A nanobody against an archaeal lipoate-protein ligase

The target was a lipoate-protein ligase from Thermoprotei, possibly a single domain of it: MVEGGSPLRIGIYEHKAPKGLIRVTVKVVDGVIEDIRIAGDFFIYPEDFVYELEQKLRGLKAEPAAIGRVVEDLFRSEHVESVGSSVDDFKTAIVSAVKEAGEVC

The starting binder was a nanobody of 118 residues: QVQLQESGGGLVQAGGSLRLSCAASGTTSSILFIGWYRQAPGKERELVAGIFSDGETVYADSVKSRFTISRDNAKNTVYLQMNSLKPEDTAVYYCAAIVRGPGKNRYWGQGTQVTVSS

In silico complex, binder last:
Amino acid sequence: MVEGGSPLRIGIYEHKAPKGLIRVTVKVVDGVIEDIRIAGDFFIYPEDFVYELEQKLRGLKAEPAAIGRVVEDLFRSEHVESVGSSVDDFKTAIVSAVKEAGEVC
Amino acid sequence: QVQLQESGGGLVQAGGSLRLSCAASGTTSSILFIGWYRQAPGKERELVAGIFSDGETVYADSVKSRFTISRDNAKNTVYLQMNSLKPEDTAVYYCAAIVRGPGKNRYWGQGTQVTVSS
Repeated sequence: MVEGGSPLRIGIYEHKAPKGLIRVTVKVVDGVIEDIRIAGDFFIYPEDFVYELEQKLRGLKAEPAAIGRVVEDLFRSEHVESVGSSVDDFKTAIVSAVKEAGEVC
Repeated sequence: QVQLQESGGGLVQAGGSLRLSCAASGTTSSILFIGWYRQAPGKERELVAGIFSDGETVYADSVKSRFTISRDNAKNTVYLQMNSLKPEDTAVYYCAAIVRGPGKNRYWGQGTQVTVSS
């Protein structure tokens, strides 16, 4: 394919959880999450959970269903404890950022 | 609300240079990212270059080393310096901003035509 490289998409979304804020920045290339950063103001344990989630999402298809499965699976397997936010808040934040990245007009 | 005004487009010969400007107004403190996109006839609009509020930049592979994005915060203006222009750079160039907050979070300028002749 010699079409000037793979299209790059940028999405950013700030999701307000009941007691926090989740900001997601995503770089999508060819429909795949090339990079994702999850930041904001929230309390979550284990301390490295957000890093692990970012790593699991890199390389994943940028599709709501695939994202939802990874987020739910990791929340469950890591026995996540969070205050003022839930698995659904993180799913919404990430899915919304990915959808925003797809907006080209 | 954010408004964006592009300027600096025009006709230039291959190998030449142009500098595009994107002046932002309104609630500019809400801007998280400003990007330059381009759309050639019959093609999908594509990101060319962008700058995040923290100063990090990104570039499409097709323009790396030839285009430079920069920002003047005092003027709320983002620039795209386009060097070594090629006919395939011919497109309408749009500035877009991603903003924080509820509701609509992406705003577009009206576009400026860049035409590169051989």

The site lay along the target's strands, where I10, I12, Y13 and T25 sat among charged R9, E14, R23 and K27. It extended to helical E100 and to loop residues P7, L8 and E103 through C105. Numbering is sequential along each chain, with no antibody scheme applied.

Every structure and effect on binding here was computed, so each is a plausible estimate and none a measurement. Each variant was compared with its parent, the best design up to that point.

The predicted outcome of T28V, F52Y and V58I was a loss of binding. Binder position 28, in CDR1, made no steady contact before or after. In CDR2, Y52 kept target I12 and T25 but left I10, while I58 kept target I10 but left L8. Binder E56 also lost its salt bridge to target K27. Thinner packing and the broken ion pair may both have mattered, and the edits were dropped.

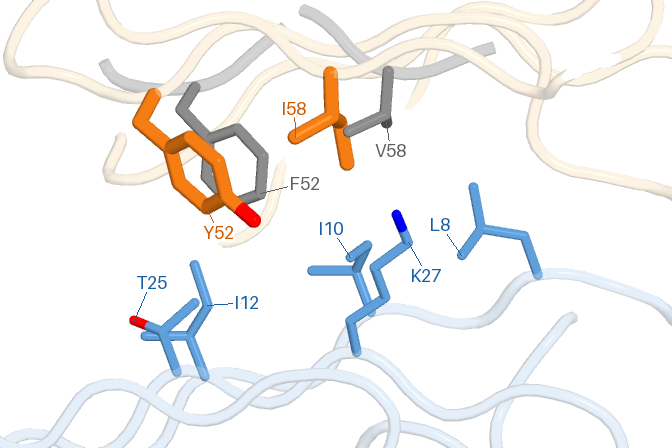
F52Y and V58I beside target L8, I10, I12, T25 and K27, with old side chains gray, new ones orange and target residues blue. These views use one predicted model apiece and draw its polar contacts as dashes; the text goes by what most predictions agree on, which may be fewer bonds.

T57L, in CDR2, was evaluated next, and the computed call was favorable. Neither threonine nor leucine touched the target steadily, so the contacts did not explain the gain. This variant became the parent.

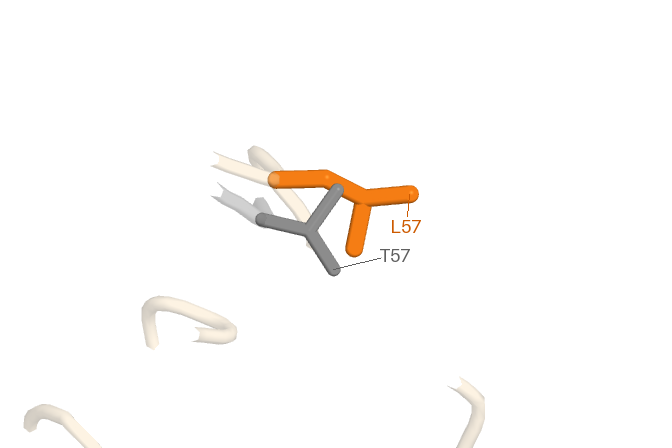
T57L, with no target residue near enough to draw.

The sequence containing L32V, F52S and G101D was predicted to bind far more loosely and was discarded. No reliable complex emerged. In the parent, binder L32 in CDR1 lay on target I12, F52 covered target I10, I12, T25 and K27, and the backbone of G101 in CDR3 hydrogen-bonded to target E14. The smaller side chains may have stripped away hydrophobic cover, or the aspartate may have been repelled by that glutamate.

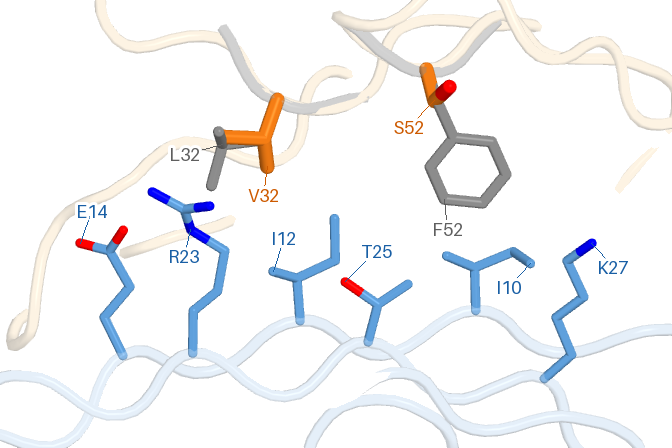
F52S and L32V laid onto the parent's pose, near target I10, I12, E14, R23, T25 and K27.

Versus the parent, the variant with F52Y, S53I and V58I was modelled as an equally good binder. Binder Y52 retained only target T25, but I53 reached target R23, which serine had not, and I58 added target K27 to its contact with L8. Binder E56 switched its salt bridge from target K27 to R37, and binder R106 gained one with target E100. Gains and losses apparently balanced, and the parent stayed.

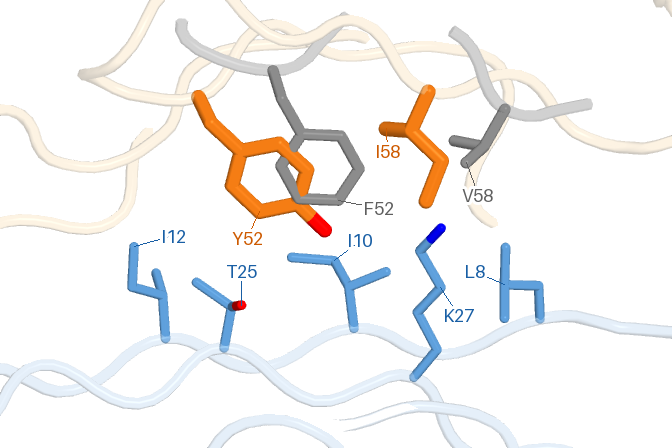
F52Y and V58I among target L8, I10, I12, T25 and K27.

Given T28V, F52L and S53I, the model expected improved binding. Binder V28 remained out of contact, L52 touched only target T25, and I53 again packed on target R23, whose long aliphatic stem can suit a hydrophobic partner. Binder L32 gained target E14, I98 gained target E100, and V58 moved from target L8 to I10, although binder R106 lost its hydrogen bond to the I10 backbone. Leucine may have let its neighbors settle better than an aromatic ring did, but no edit was isolated. All three were carried forward.

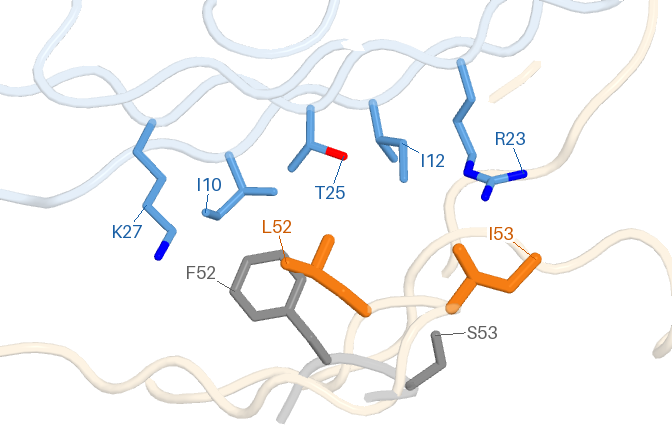
F52L and S53I beside target I10, I12, R23, T25 and K27.

The binder with R106Y, in CDR3, was a weaker predicted hit than the parent. The arginine had packed on target E100 and E103, hydrogen-bonded to their backbones and formed a salt bridge with E100. Tyrosine instead packed on target E100 and V104 and bonded to the I10 backbone. New framework contacts with target P7, R9 and I10 came with losses at binder V58, I98 and W108. The acidic patch seemed to prefer a positive charge, and arginine was retained.

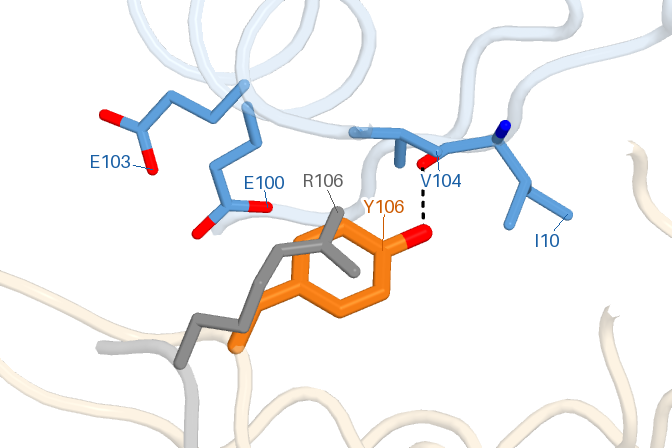
R106Y among target I10, E100, E103 and V104.

The computed outcome of V58I, K104R and N105H was essentially no change. Binder I58 packed on target I10 as valine had, and binder position 104 stayed clear of the target. H105 in CDR3 rested on target Y13, which asparagine had only grazed, while framework R45 lost target V104. These small shifts may have cancelled, and none was adopted.

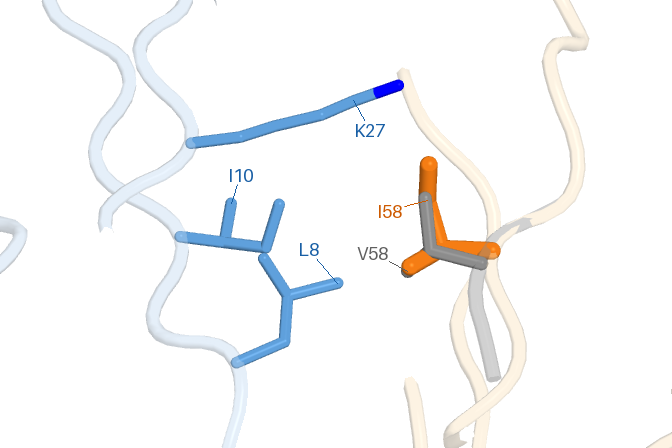
V58I near target L8, I10 and K27.

For L32F, the predicted effect was strongly unfavorable, with no trustworthy bound structure. The binder's leucine had fitted against target I12, Y13 and E14. A larger, rigid ring probably could not occupy the same space, suggesting that shape mattered here as well as hydrophobicity. Leucine stayed.

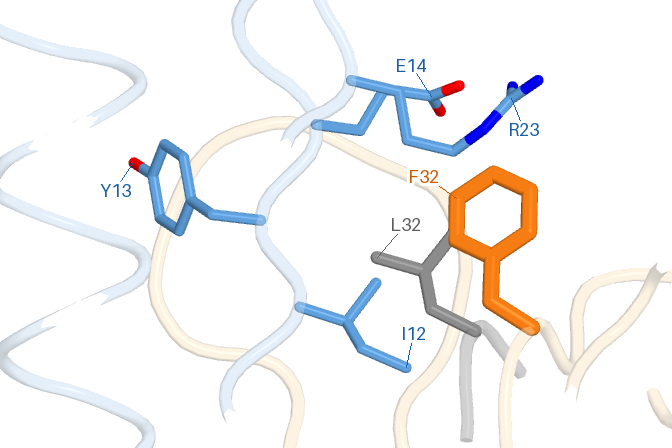
L32F beside target I12, Y13, E14 and R23.

The sequence containing Y59G, I98P and N105E was also expected to bind far more loosely, and could not be placed with confidence. Binder I98 in CDR3 had packed on target I12 and E100, while Y59 only brushed target L8, and N105 brushed target Y13 and E100. Proline and glycine could have disturbed the nanobody's backbone, and the glutamate may have faced a like charge. All were rejected.

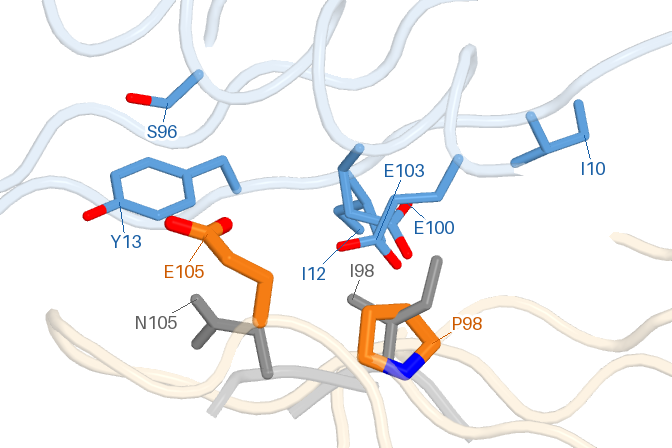
I98P and N105E near target I10, I12, Y13, E100 and E103.

Against the parent, the R106F variant was predicted to be the weaker binder. Phenylalanine packed on target E100 but offered neither the salt bridge nor the backbone hydrogen bonds. Binder N105 gained a hydrogen bond to target E100, and R45 reached target C105, apparently without making up the difference. As with tyrosine, a ring seemed a poor substitute for arginine, which remained.

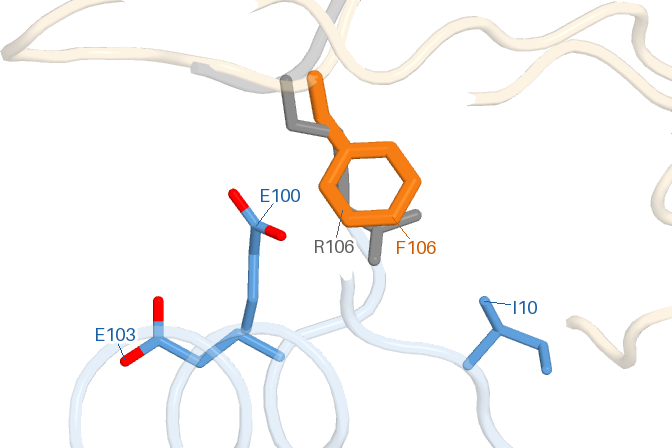
R106F beside target I10, E100 and E103.

With V28I, I53E and N105H, the model expected diminished binding. Binder position 28 still touched nothing steadily, and H105 packed on target Y13 and E100. Binder E53 gave up the packing on target R23 and formed no salt bridge in return, despite the opposite charges. Binder F33 and L52 gained target I12, but L32, V58 and I98 each lost packing. Since N105H had appeared in a neutral variant, I53E was the likelier, though unproven, cause. The parent was kept.

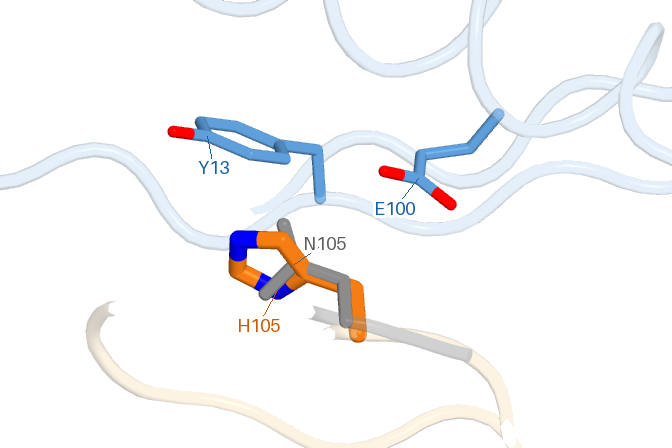
N105H beside target Y13 and E100.

The binder with L57T, a return to the starting residue, was a comparable hit in the prediction. Again neither side chain made steady contact. The earlier benefit of leucine may therefore have depended on its neighbors or reflected variation in the modelling. L57 was left in place.

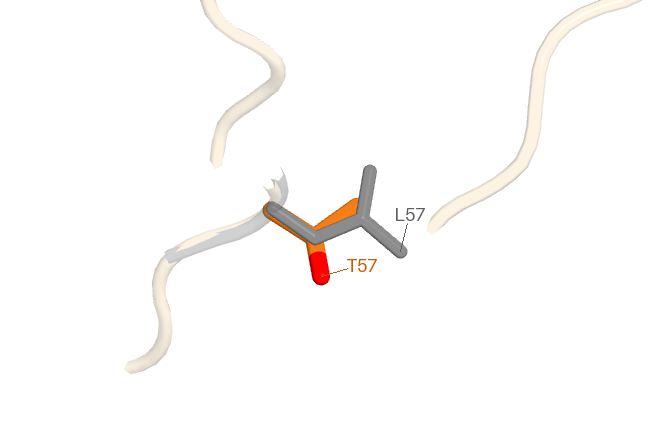
L57T, with no target residue within drawing range.

The predicted outcome of F33Y, E56Y and N105Y was a large loss, with no dependable binding arrangement. Binder F33 in CDR1 had packed on target I10, E56 had paired with target K27, and N105 had lightly touched target Y13 and E100. A hydroxyl near a hydrophobic patch, a missing charge or added bulk could each have been responsible. None of the tyrosines was kept.

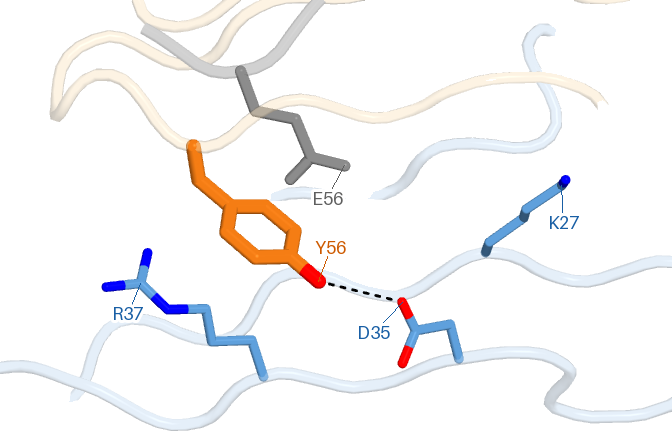
E56Y near target K27, D35 and R37.

L32P, I98V and R106Q drew a strongly unfavorable computed call and were set aside. The model found no convincing complex. The edits altered both binder residues that packed on target I12 and removed the charge facing target E100, so several supports may have failed together.

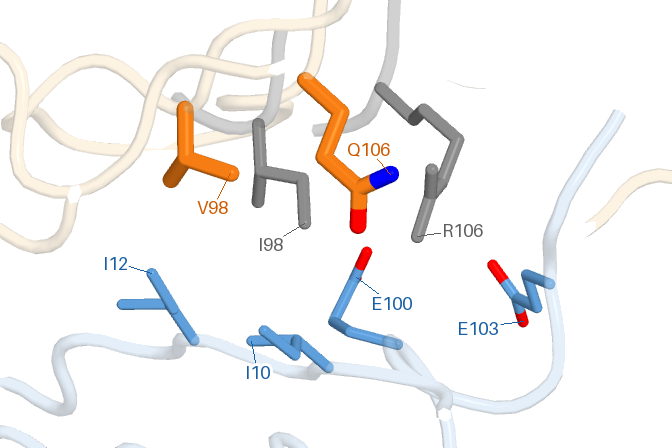
R106Q and I98V near target I10, I12, E100 and E103.

The sequence containing R100I, in CDR3, was predicted to bind with about the same tightness. Binder R100 had packed on target E14 and formed a salt bridge with it, but also lay close to positively charged target R23. Isoleucine kept the packing and removed both attraction and repulsion, which plausibly offset each other. The parent was unchanged.

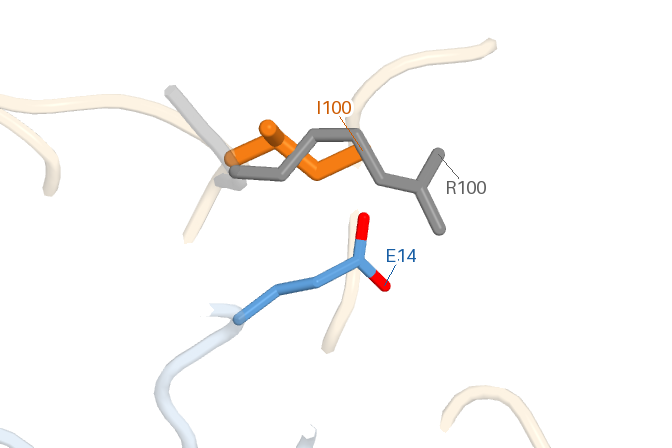
R100I beside target E14.

Compared with the parent, the variant with L52H, I53T and R106L was modelled as a far weaker binder, with no credible placement, and was rejected. More polar residues replaced those packed on target T25 and R23, while leucine could not reproduce arginine's bonds to target E100 and E103. Their separate costs could not be resolved.

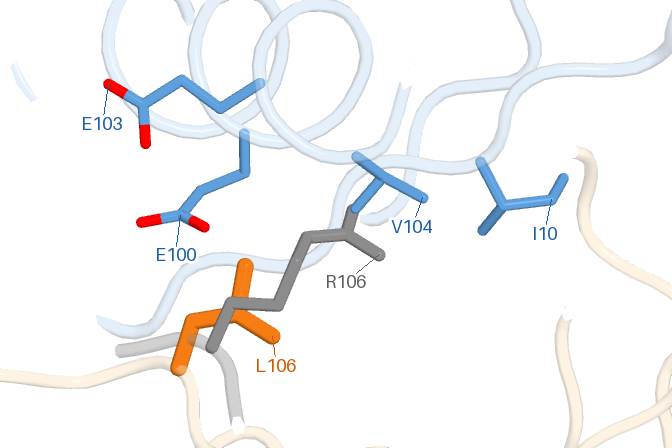
R106L near target I10, E100, E103 and V104.

The best design carried T28V, F52L, S53I and T57L, had a confidently modelled interface, and was predicted to bind far better than the start: QVQLQESGGGLVQAGGSLRLSCAASGTVSSILFIGWYRQAPGKERELVAGILIDGELVYADSVKSRFTISRDNAKNTVYLQMNSLKPEDTAVYYCAAIVRGPGKNRYWGQGTQVTVSS

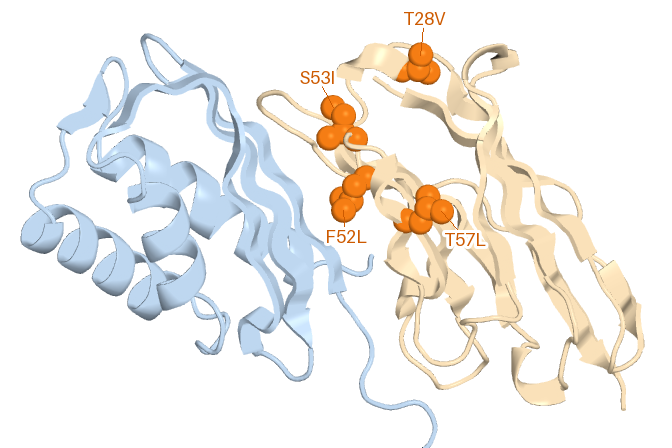
The final complex, with the target pale blue, the binder pale orange and side chains that differ from the start as orange spheres.

The predictions favored well-fitted hydrophobic side chains over the target's strands: binder L32 and I98 on target I12, binder F33 and V58 on target I10, and, as a pair, binder L52 and I53 on target T25 and R23. They also favored binder R106 against target E100 and E103. Throughout the best design's rim, binder E56 and E44 paired with target K27 and R9, while framework L47, R45 and W108 covered the target's loops at L8, V104 and C105. Binder positions 57 and 100 appeared more tolerant. The clearest things to avoid were phenylalanine at binder position 32 and aromatic replacements for R106. Prolines at contact positions and polar residues at binder positions 52 and 53 were also suspect, though they were tested only alongside other edits.